Designing a minibinder against a HigA antidote protein

The target is an addiction module antidote protein of the HigA family, from Alphaproteobacteria, possibly a single domain of it: MLKSPITTDDLLPNPHPGAGFREDLFEAGDISIEETAAATGLSVNALNGFLDGTHRVDADFDLRFGRYFGFSKGFFLRLQNAYDLEEVQRAAGAEIDRIQPRVEHAA

The starting binder is: SLKELLKKLFKSFVKRLIKAAKKQGISDSAIKEFERALEEVAERFEEAIEEEEEDDEEAEAEYIDALLNLYDIFNGFQRFNNQ

Predicted starting complex, target first:
């Protein structure tokens, strides 16, 4: 049973792939979300969801957003991967840790 | 530049982690240890990203590695917080 002190907002935050970009890219650069949508073909809803952490990064998003802002292919997918792994660890880590490895690897 | 954006994002995240930890009512000594660990990761990241000929792909990789190191510290701190 997970410890009772753990709640959704009292643990340290897990940064979603879009975390910080509203302030540090769009606001700081005076960049319009609407212009970004027009240039990339992404919807305003997808962009706002990415910035708010409610829209999952898929390959199409990664390639469009990344190309427009000069990121390498796969960068945002790697961020999404890290986020997803941490979320699963928070929800089911103890259960996963009980799985016996078939082959033990040395560090 | 992409390097400057990544540094800014990382610093902002470190600040949010420290702020969140302080809200948990943890002892001053535990908070200072946590801050020191996070600042060490940030310092190493900034040193790695400042390479003279580093391209954007290397900066991105350094950011991912730094982020993963923060997760290790973050998860370790949460376990000790219950002691």
């Amino acid at each position: 049973m997970l410890k009772s002190p753990i709640t959704t907002d009292d643990l340290l935050p897990n940064p979603h792939p879009g975390a910080g970009f509203r302030e540090d890219l769009f606001e700081a650069g005076d960049i319009s979300i609407e212009e970004t949508a027009a240039a990339t073909g992404l919807s305003v809803n997808a962009l706002n969801g990415f910035l708010d952490g409610t829209h999952r990064v898929d390959a199409d998003f990664d390639l469009r957003f990344g190309r427009y802002f000069g990121f390498s292919k796969g960068f945002f997918l790697r961020l999404q991967n890290a986020y997803d792994l941490e979320e699963v660890q928070r929800a089911a880590g103890a259960e996963i840790d009980r799985i016996q490895p078939r082959v033990e690897h040395a560090a | 530049s992409l390097k400057e954006l990544l540094k800014k994002l990382f610093k902002s995240f470190v600040k949010r982690l420290i702020k969140a930890a302080k809200k948990q009512g943890i002892s001053d000594s535990a908070i200072k240890e946590f801050e020191r660990a996070l600042e060490e990761v940030a310092e190493r990241f900034e040193e790695a990203i400042e390479e003279e000929e580093e391209d954007d792909e290397e900066a991105e990789a350094e950011y991912i590695d730094a982020l993963l190191n923060l997760y290790d510290i973050f998860n370790g701190f949460q376990r000790f917080n219950n002691q």

All structures and binding effects described here are computed predictions, however plausible, and none has been measured.

What happens with S12D/Y71K/Q78M? The binder's Ser12 hydrogen bonds to the target's Asp24, its Tyr71 lies against the target's Asn14, Pro15, Ala82 and Glu86, and its Gln78 against the target's Leu11 and Leu12. The combination is predicted to be neutral, so the starting sequence remains the working design. Lys71 keeps only Asn14 and Pro15, Met78 preserves the leucine packing, and the new aspartate faces a like charge. A fresh salt bridge from binder Lys8 to target Asp24 may offset the costs.

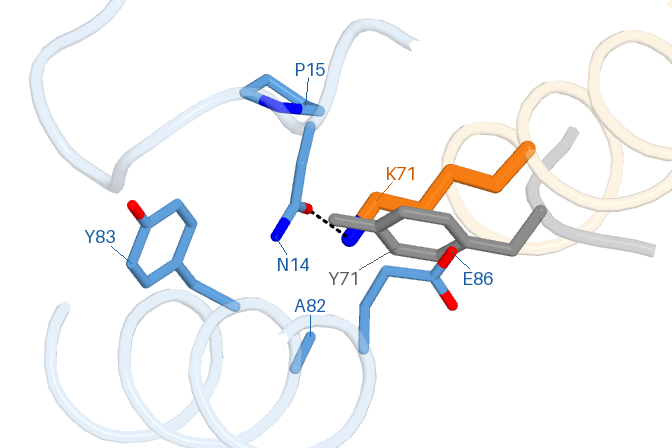
Y71K, with the old side chain in gray, the new one in orange, and target residues including Asn14, Pro15 and Glu86 in blue. Dashes in these pictures mark polar contacts in a single prediction; the discussion ignores those that don't recur across predictions.

How does A21Y/Y63L/Y71H fare? Besides Tyr71, it replaces Ala21, which grazes target Leu12, and Tyr63, which rests on target Phe75 and Leu79. It scores far below the working design. Tyr21 finds no stable partner, Leu63 reaches only Phe75, and His71 only Glu86. Thinner packing at both ends of the site is a likely cause.

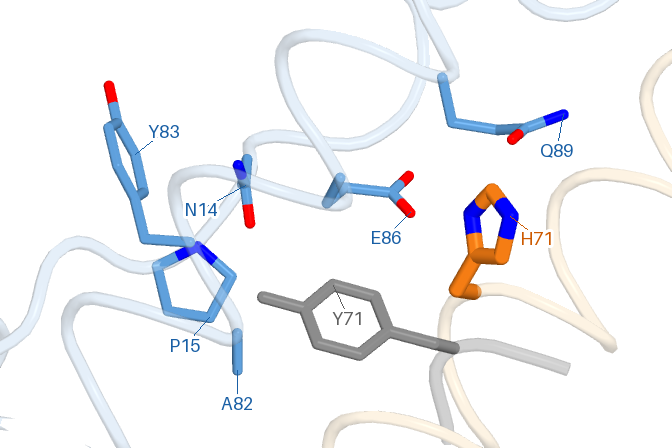
Y71H beside target Asn14, Pro15, Ala82 and Glu86.

And L6Q/F34A/Y71F, where Leu6 brushes target Phe71 and Phe75, Phe34 leans on target Leu12, and Tyr71 hydrogen bonds to target Asn14? The result is a large predicted loss. The binder shifts, Gln6 bonds to the target's Gly70 backbone, Ala34 loses contact, and Phe71 packs without the hydrogen bond. Removing the large ring at position 34 may unsettle the fit.

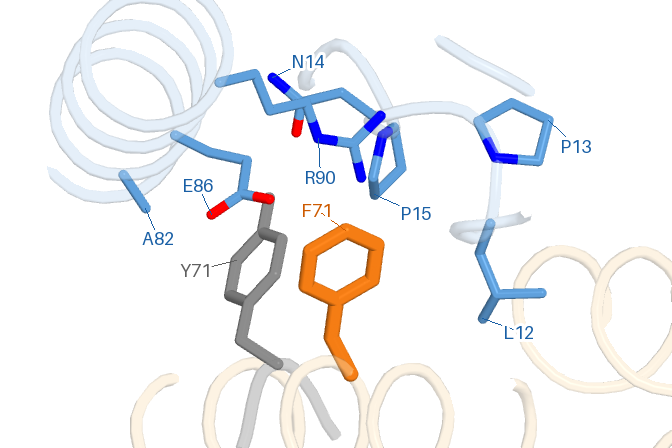
Y71F near target Asn14, Pro15 and Glu86.

What about L6F/L9A/Q24D? In the binder's first helix, Leu6 sits at the edge of the contact, Leu9 packs on target Gly20, Phe21 and Asp24, and Gln24 bonds to the target's Asp10 backbone. Computed binding goes down sharply. The new phenylalanine reaches target Phe71 and Phe75, but Ala9 gives up the leucine's packing and the aspartate has no lasting partner. The added ring apparently cannot make up for these losses.

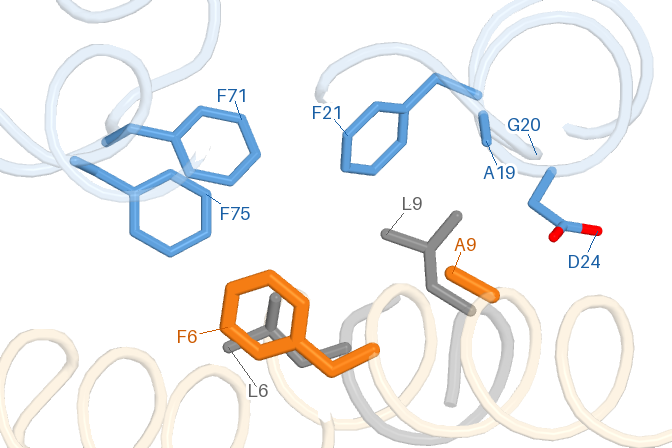
L9A and L6F facing target Phe21, Asp24, Phe71 and Phe75.

What follows from L17K/E57D/Y63E? Leu17 covers target Leu12 and Pro13, Glu57 skims target Ser72, and Tyr63 covers target Phe75 and Leu79. The variant ranks far lower, with no reliable placement on the target. New contacts cannot be read, but putting charges against nonpolar surfaces is probably costly.

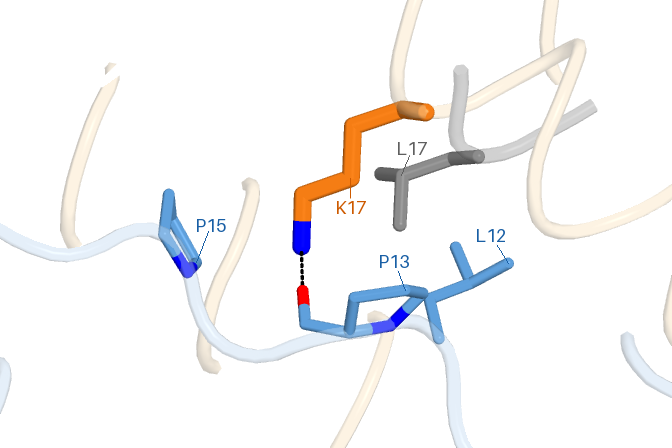
L17K with target Leu12, Pro13 and Pro15.

Where does S12P/E57R/Y71L land, given Ser12's bond to target Asp24, Glu57's faint contact with target Ser72 and Tyr71's broad reach? It is predicted to be strongly deleterious. Arg57 packs on Ser72, but binder Pro12 loses the hydrogen bond and Leu71 retains only target Pro15. Proline lacks a backbone NH and may also distort the first helix.

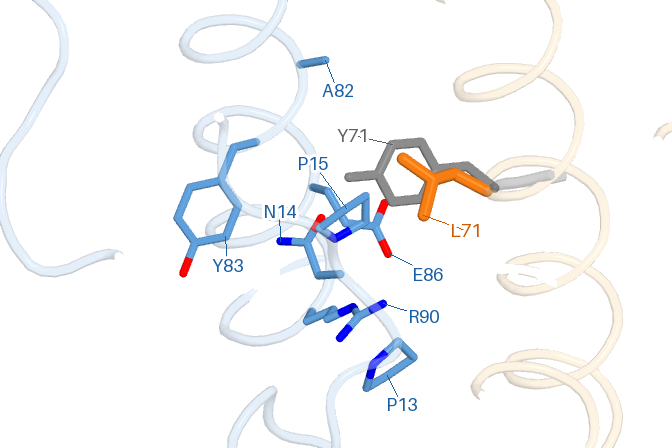
Y71L near target Asn14, Pro15, Ala82 and Glu86.

What does L2N/Y63I/I64V do? Leu2 sits on target Phe71, while Tyr63 and Ile64 share target Phe75 and Leu79. The variant scores below the working design. Asn2 adds hydrogen bonds to the target backbone at Phe69 and Gly70, but Ile63 and Val64 both fall short of Leu79. That patch seems to need longer side chains.

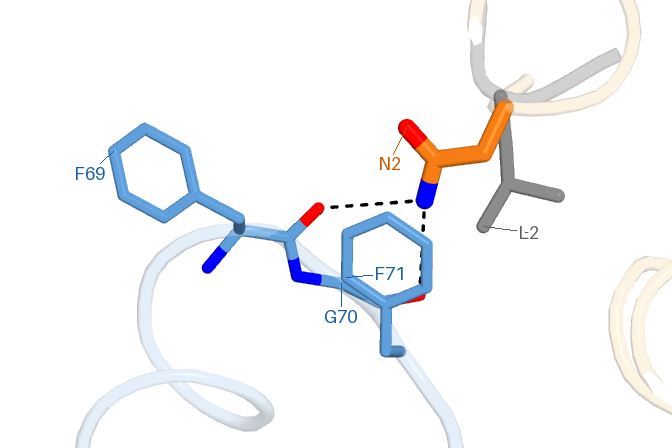
L2N beside target Phe69, Gly70 and Phe71.

How about L2Y/L5F/I64R? Leu2 and Leu5 meet target Phe71, Leu5 also touches target Asp24 and Leu25, and Ile64 lies on target Phe75 and Leu79. Here the predicted loss is large, and no dependable bound arrangement emerges. The rings may crowd the interface, or Arg64 may clash in charge with the target's nearby Arg78.

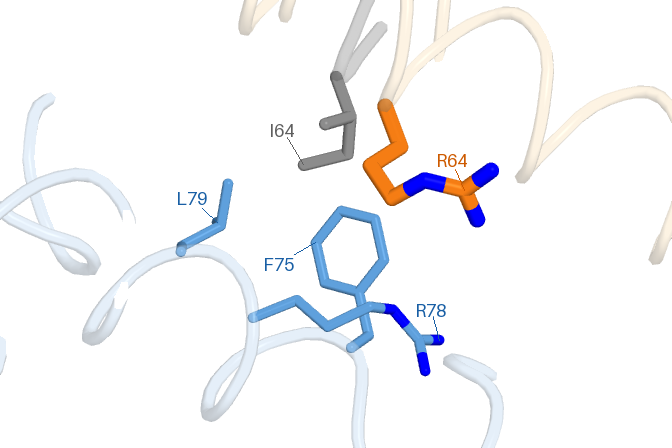
I64R with target Phe75, Arg78 and Leu79.

What comes of L17F/A20Q/E60M? Leu17 and Ala20 flank target Pro13, while Glu60, in the third helix, hydrogen bonds to target Ser72 and forms a salt bridge with target Arg78. Computed binding falls steeply. Phe17 trades Pro13 for Pro15, Gln20 packs on Leu12 and Pro13, and Met60 keeps the packing but none of the polar bonds. Losing the carboxylate is a plausible contributor.

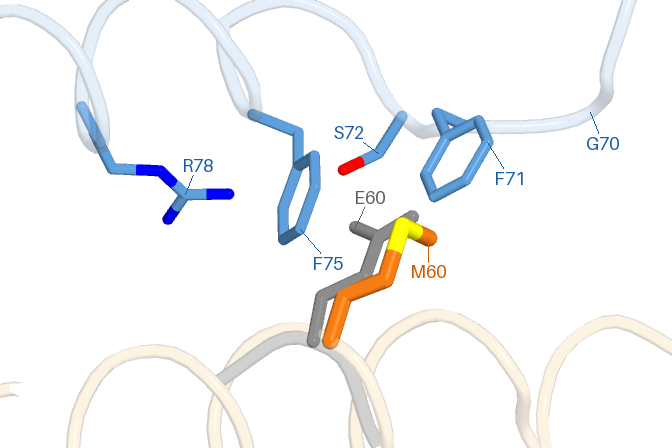
E60M near target Ser72, Phe75 and Arg78.

What of A20G/Q24H/L67A, where Ala20 touches target Pro13, Gln24 bonds to the target's Asp10 backbone, and Leu67 lightly meets target Pro15 and Leu79? This variant ranks lower. The binder moves, His24 settles on target Leu11, and Gly20 and Ala67 contribute little or no contact. Trimming these side chains may loosen the seating, and glycine tends to weaken a helix.

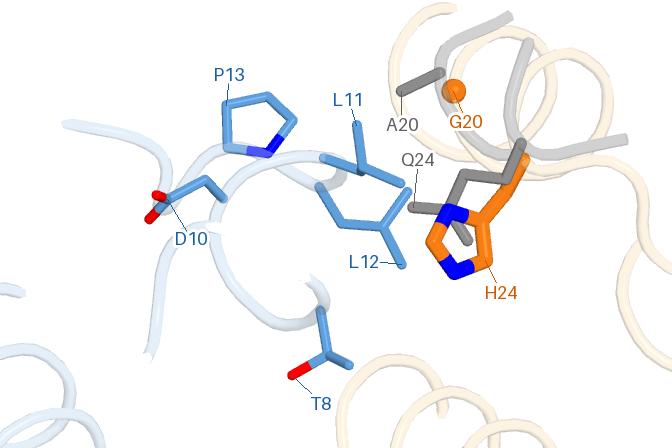
Q24H and A20G along target Asp10, Leu11, Leu12 and Pro13.

What is the effect of K8R/S12T/Q24M? Lys8 and Ser12 both contact target Asp24, and Gln24 bonds to the target's Asp10 backbone. The variant scores above the working design and takes its place. Arg8 adds a bond to Asp24's backbone, Thr12 keeps the serine's hydrogen bond, and Met24 packs on target Leu12. Binder Arg16 also forms a salt bridge with target Glu23. Extra bonding at the acidic patch and nonpolar cover for the leucine could both help, though their shares cannot be separated.

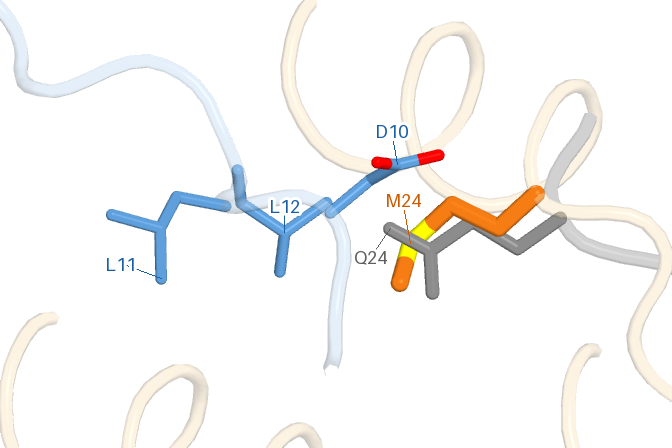
Q24M beside target Asp10, Leu11 and Leu12.

On this new background, how does E57D/Y63R/Q78T do? Glu57 is marginal to target Ser72, Tyr63 spans target Phe75 and Leu79, and Gln78 bonds to the target's Leu12 backbone. It ranks far lower and has no trustworthy pose. As with glutamate earlier, a charge at position 63 may suit the hydrophobic patch poorly, although both variants also carry E57D.

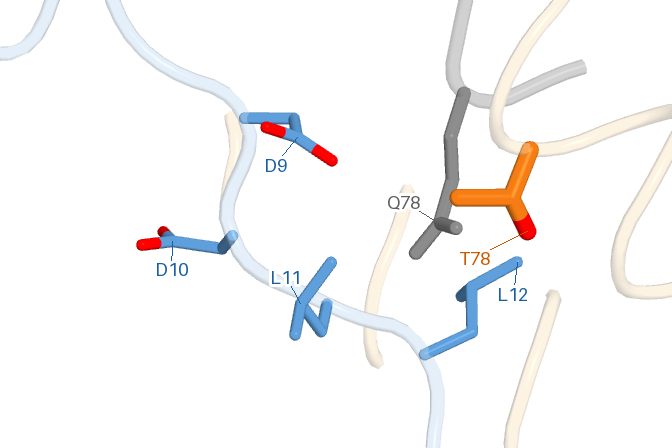
Q78T, laid onto the earlier design's pose, near target Leu11 and Leu12.

What happens with R16S/E57M/N82G? Arg16 pairs with target Glu23, while Glu57 and Asn82 only graze target Ser72 and Thr7, respectively. Computed binding is about unchanged, and the working design stays. The salt bridge goes, and all the new residues touch the target only lightly, suggesting that these positions are peripheral.

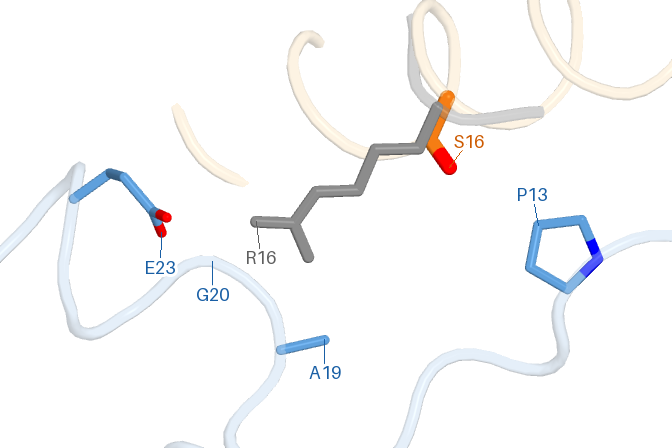
R16S near target Pro13 and Glu23.

And A20P/F34L/E60R, replacing Ala20 on target Pro13, Phe34 on target Leu12, and Glu60 with its bonds to target Ser72? The outcome is a large predicted loss, with the binder's position left uncertain. A proline within a helix, a smaller residue at position 34 and a positive charge near target Arg78 are all possible causes.

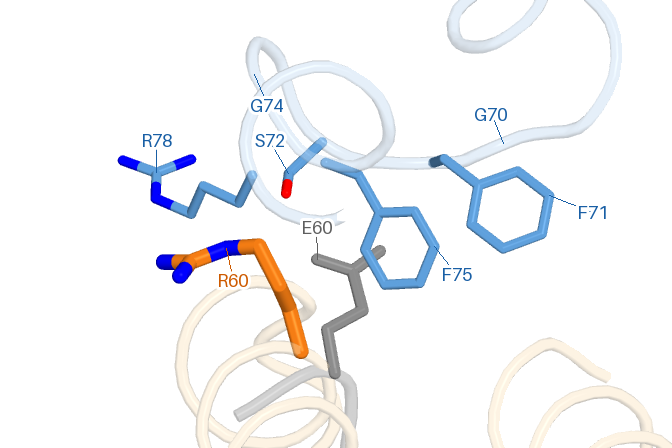
E60R with target Ser72, Phe75 and Arg78.

How does F13M/F74R/N75G compare? Phe13 packs on target Pro15, Phe74 on target Leu12, and Asn75 hydrogen bonds to target Glu86. It is predicted to be beneficial and becomes the working design. Met13 keeps Pro15, while Gly75 gives up the bond. Arg74 still packs on Leu12, bonds to its backbone and forms a salt bridge with Glu86, despite the target's Arg90 close by. Binder Tyr71 now bonds to the Pro15 backbone instead of Asn14 and reaches target Tyr83. Arginine's long stem and charged tip probably suit this mixed surface, though it is never tested alone.

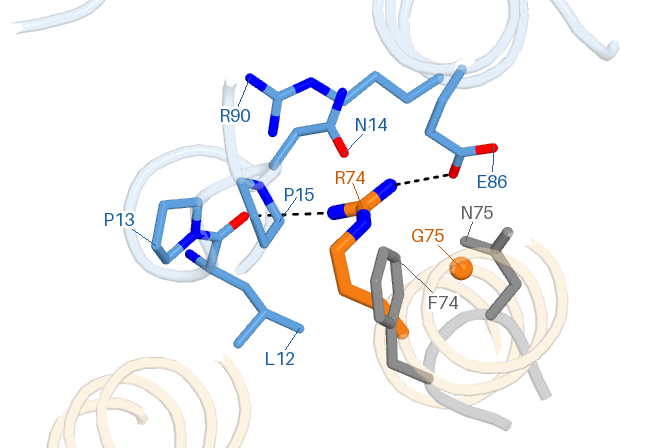
F74R and N75G near target Leu12, Glu86 and Arg90.

What does L9Y/A21G/Q78L bring? Leu9 fits against target Gly20, Phe21 and Asp24, Ala21 brushes target Leu12, and Gln78 now bonds to the target's Thr8 backbone. It scores far below the working design. Tyr9 reaches the backbone of target Ala19 but leaves Asp24, Gly21 still only brushes Leu12, and Leu78 packs without a hydrogen bond. The contacts alone hardly explain so large a drop, though tyrosine may fit the leucine's niche poorly.

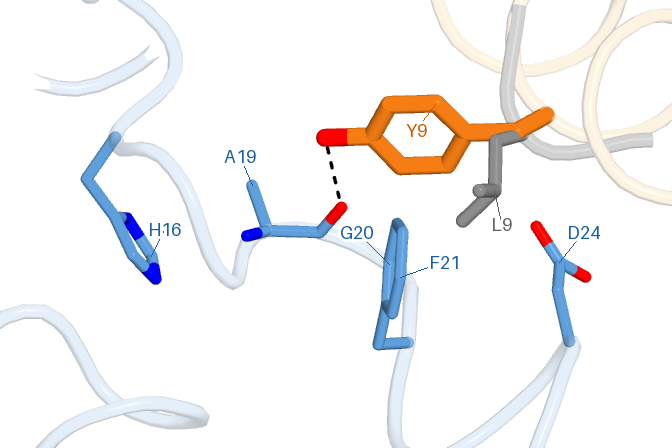
L9Y against target Ala19, Gly20, Phe21 and Asp24.

What about N69K/Q78D/N81V? Neither asparagine has a steady target partner, and Gln78 contacts target Thr8 and Leu12. The set is predicted to be neutral and is not carried forward. Lys69 and Val81 stay out of contact, while Asp78 packs on target Leu11 and bonds to the Leu12 backbone, perhaps an even exchange.

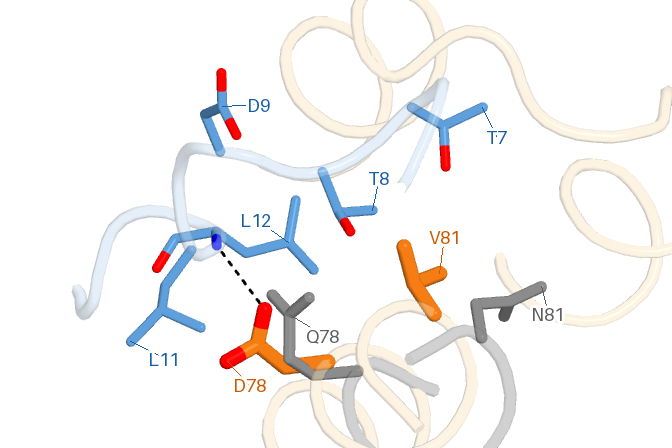
Q78D and N81V near target Thr8, Leu11 and Leu12.

And F77L/Q78D/N82H, where Phe77 and Gln78 pack on target Leu12 and Asn82 skims target Thr8 and Asp9? It ranks level with the working design, which stays. Leu77 keeps Leu12, His82 packs on Thr8, and Asp78 makes only glancing contact. The bond at position 78 therefore seems dispensable here.

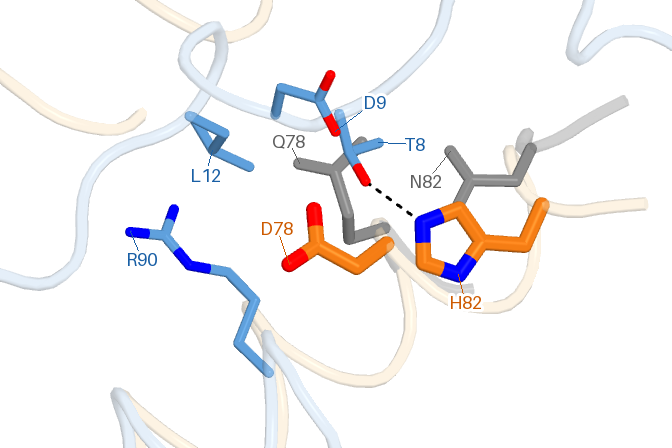
Q78D and N82H near target Thr8, Asp9 and Leu12.

The best design overall carries K8R/S12T/F13M/Q24M/F74R/N75G and ranks higher than the start, with a confidently predicted interface: SLKELLKRLFKTMVKRLIKAAKKMGISDSAIKEFERALEEVAERFEEAIEEEEEDDEEAEAEYIDALLNLYDIRGGFQRFNNQ

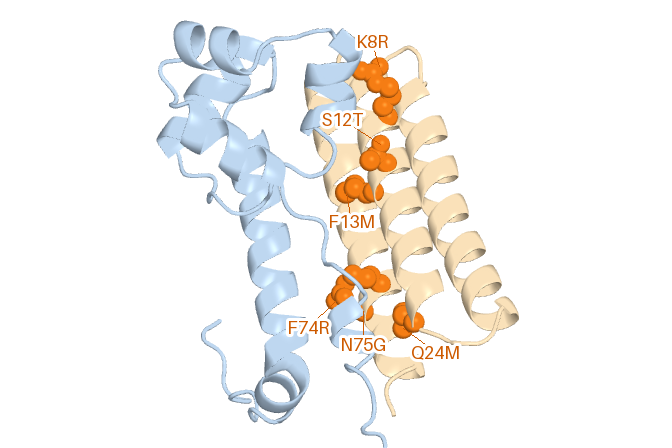
The final complex, with the target in pale blue, the binder in pale orange, and side chains that differ from the start as orange spheres.

What, then, does this target want? Since substitutions come in groups, each preference is an inference. The predictions favor binder leucines at 2, 5 and 9 against the target's surface around Phe21, Leu25 and Phe71, and large hydrophobic residues, Tyr63 and Ile64, over its Phe75 and Leu79. The target's loop from Leu12 to Pro15 takes nonpolar cover from Met13, Leu17, Ala20, Met24, Phe34 and Phe77, with Tyr71 alongside, although lysine at 71 is tolerated in one combination.

Among polar contacts, the predictions favor Arg8 and Thr12 at target Asp24, Glu60 at target Ser72 and Arg78, and Arg74 between the target's Leu12 backbone and Glu86. Binder positions 16, 57, 69, 78, 81 and 82 accept at least some change. The things to avoid appear to be charges on the hydrophobic patches, shorter side chains at 34, 63 and 64, a much smaller or larger residue at 9, loss of the acid at 60, and proline or glycine within the first helix.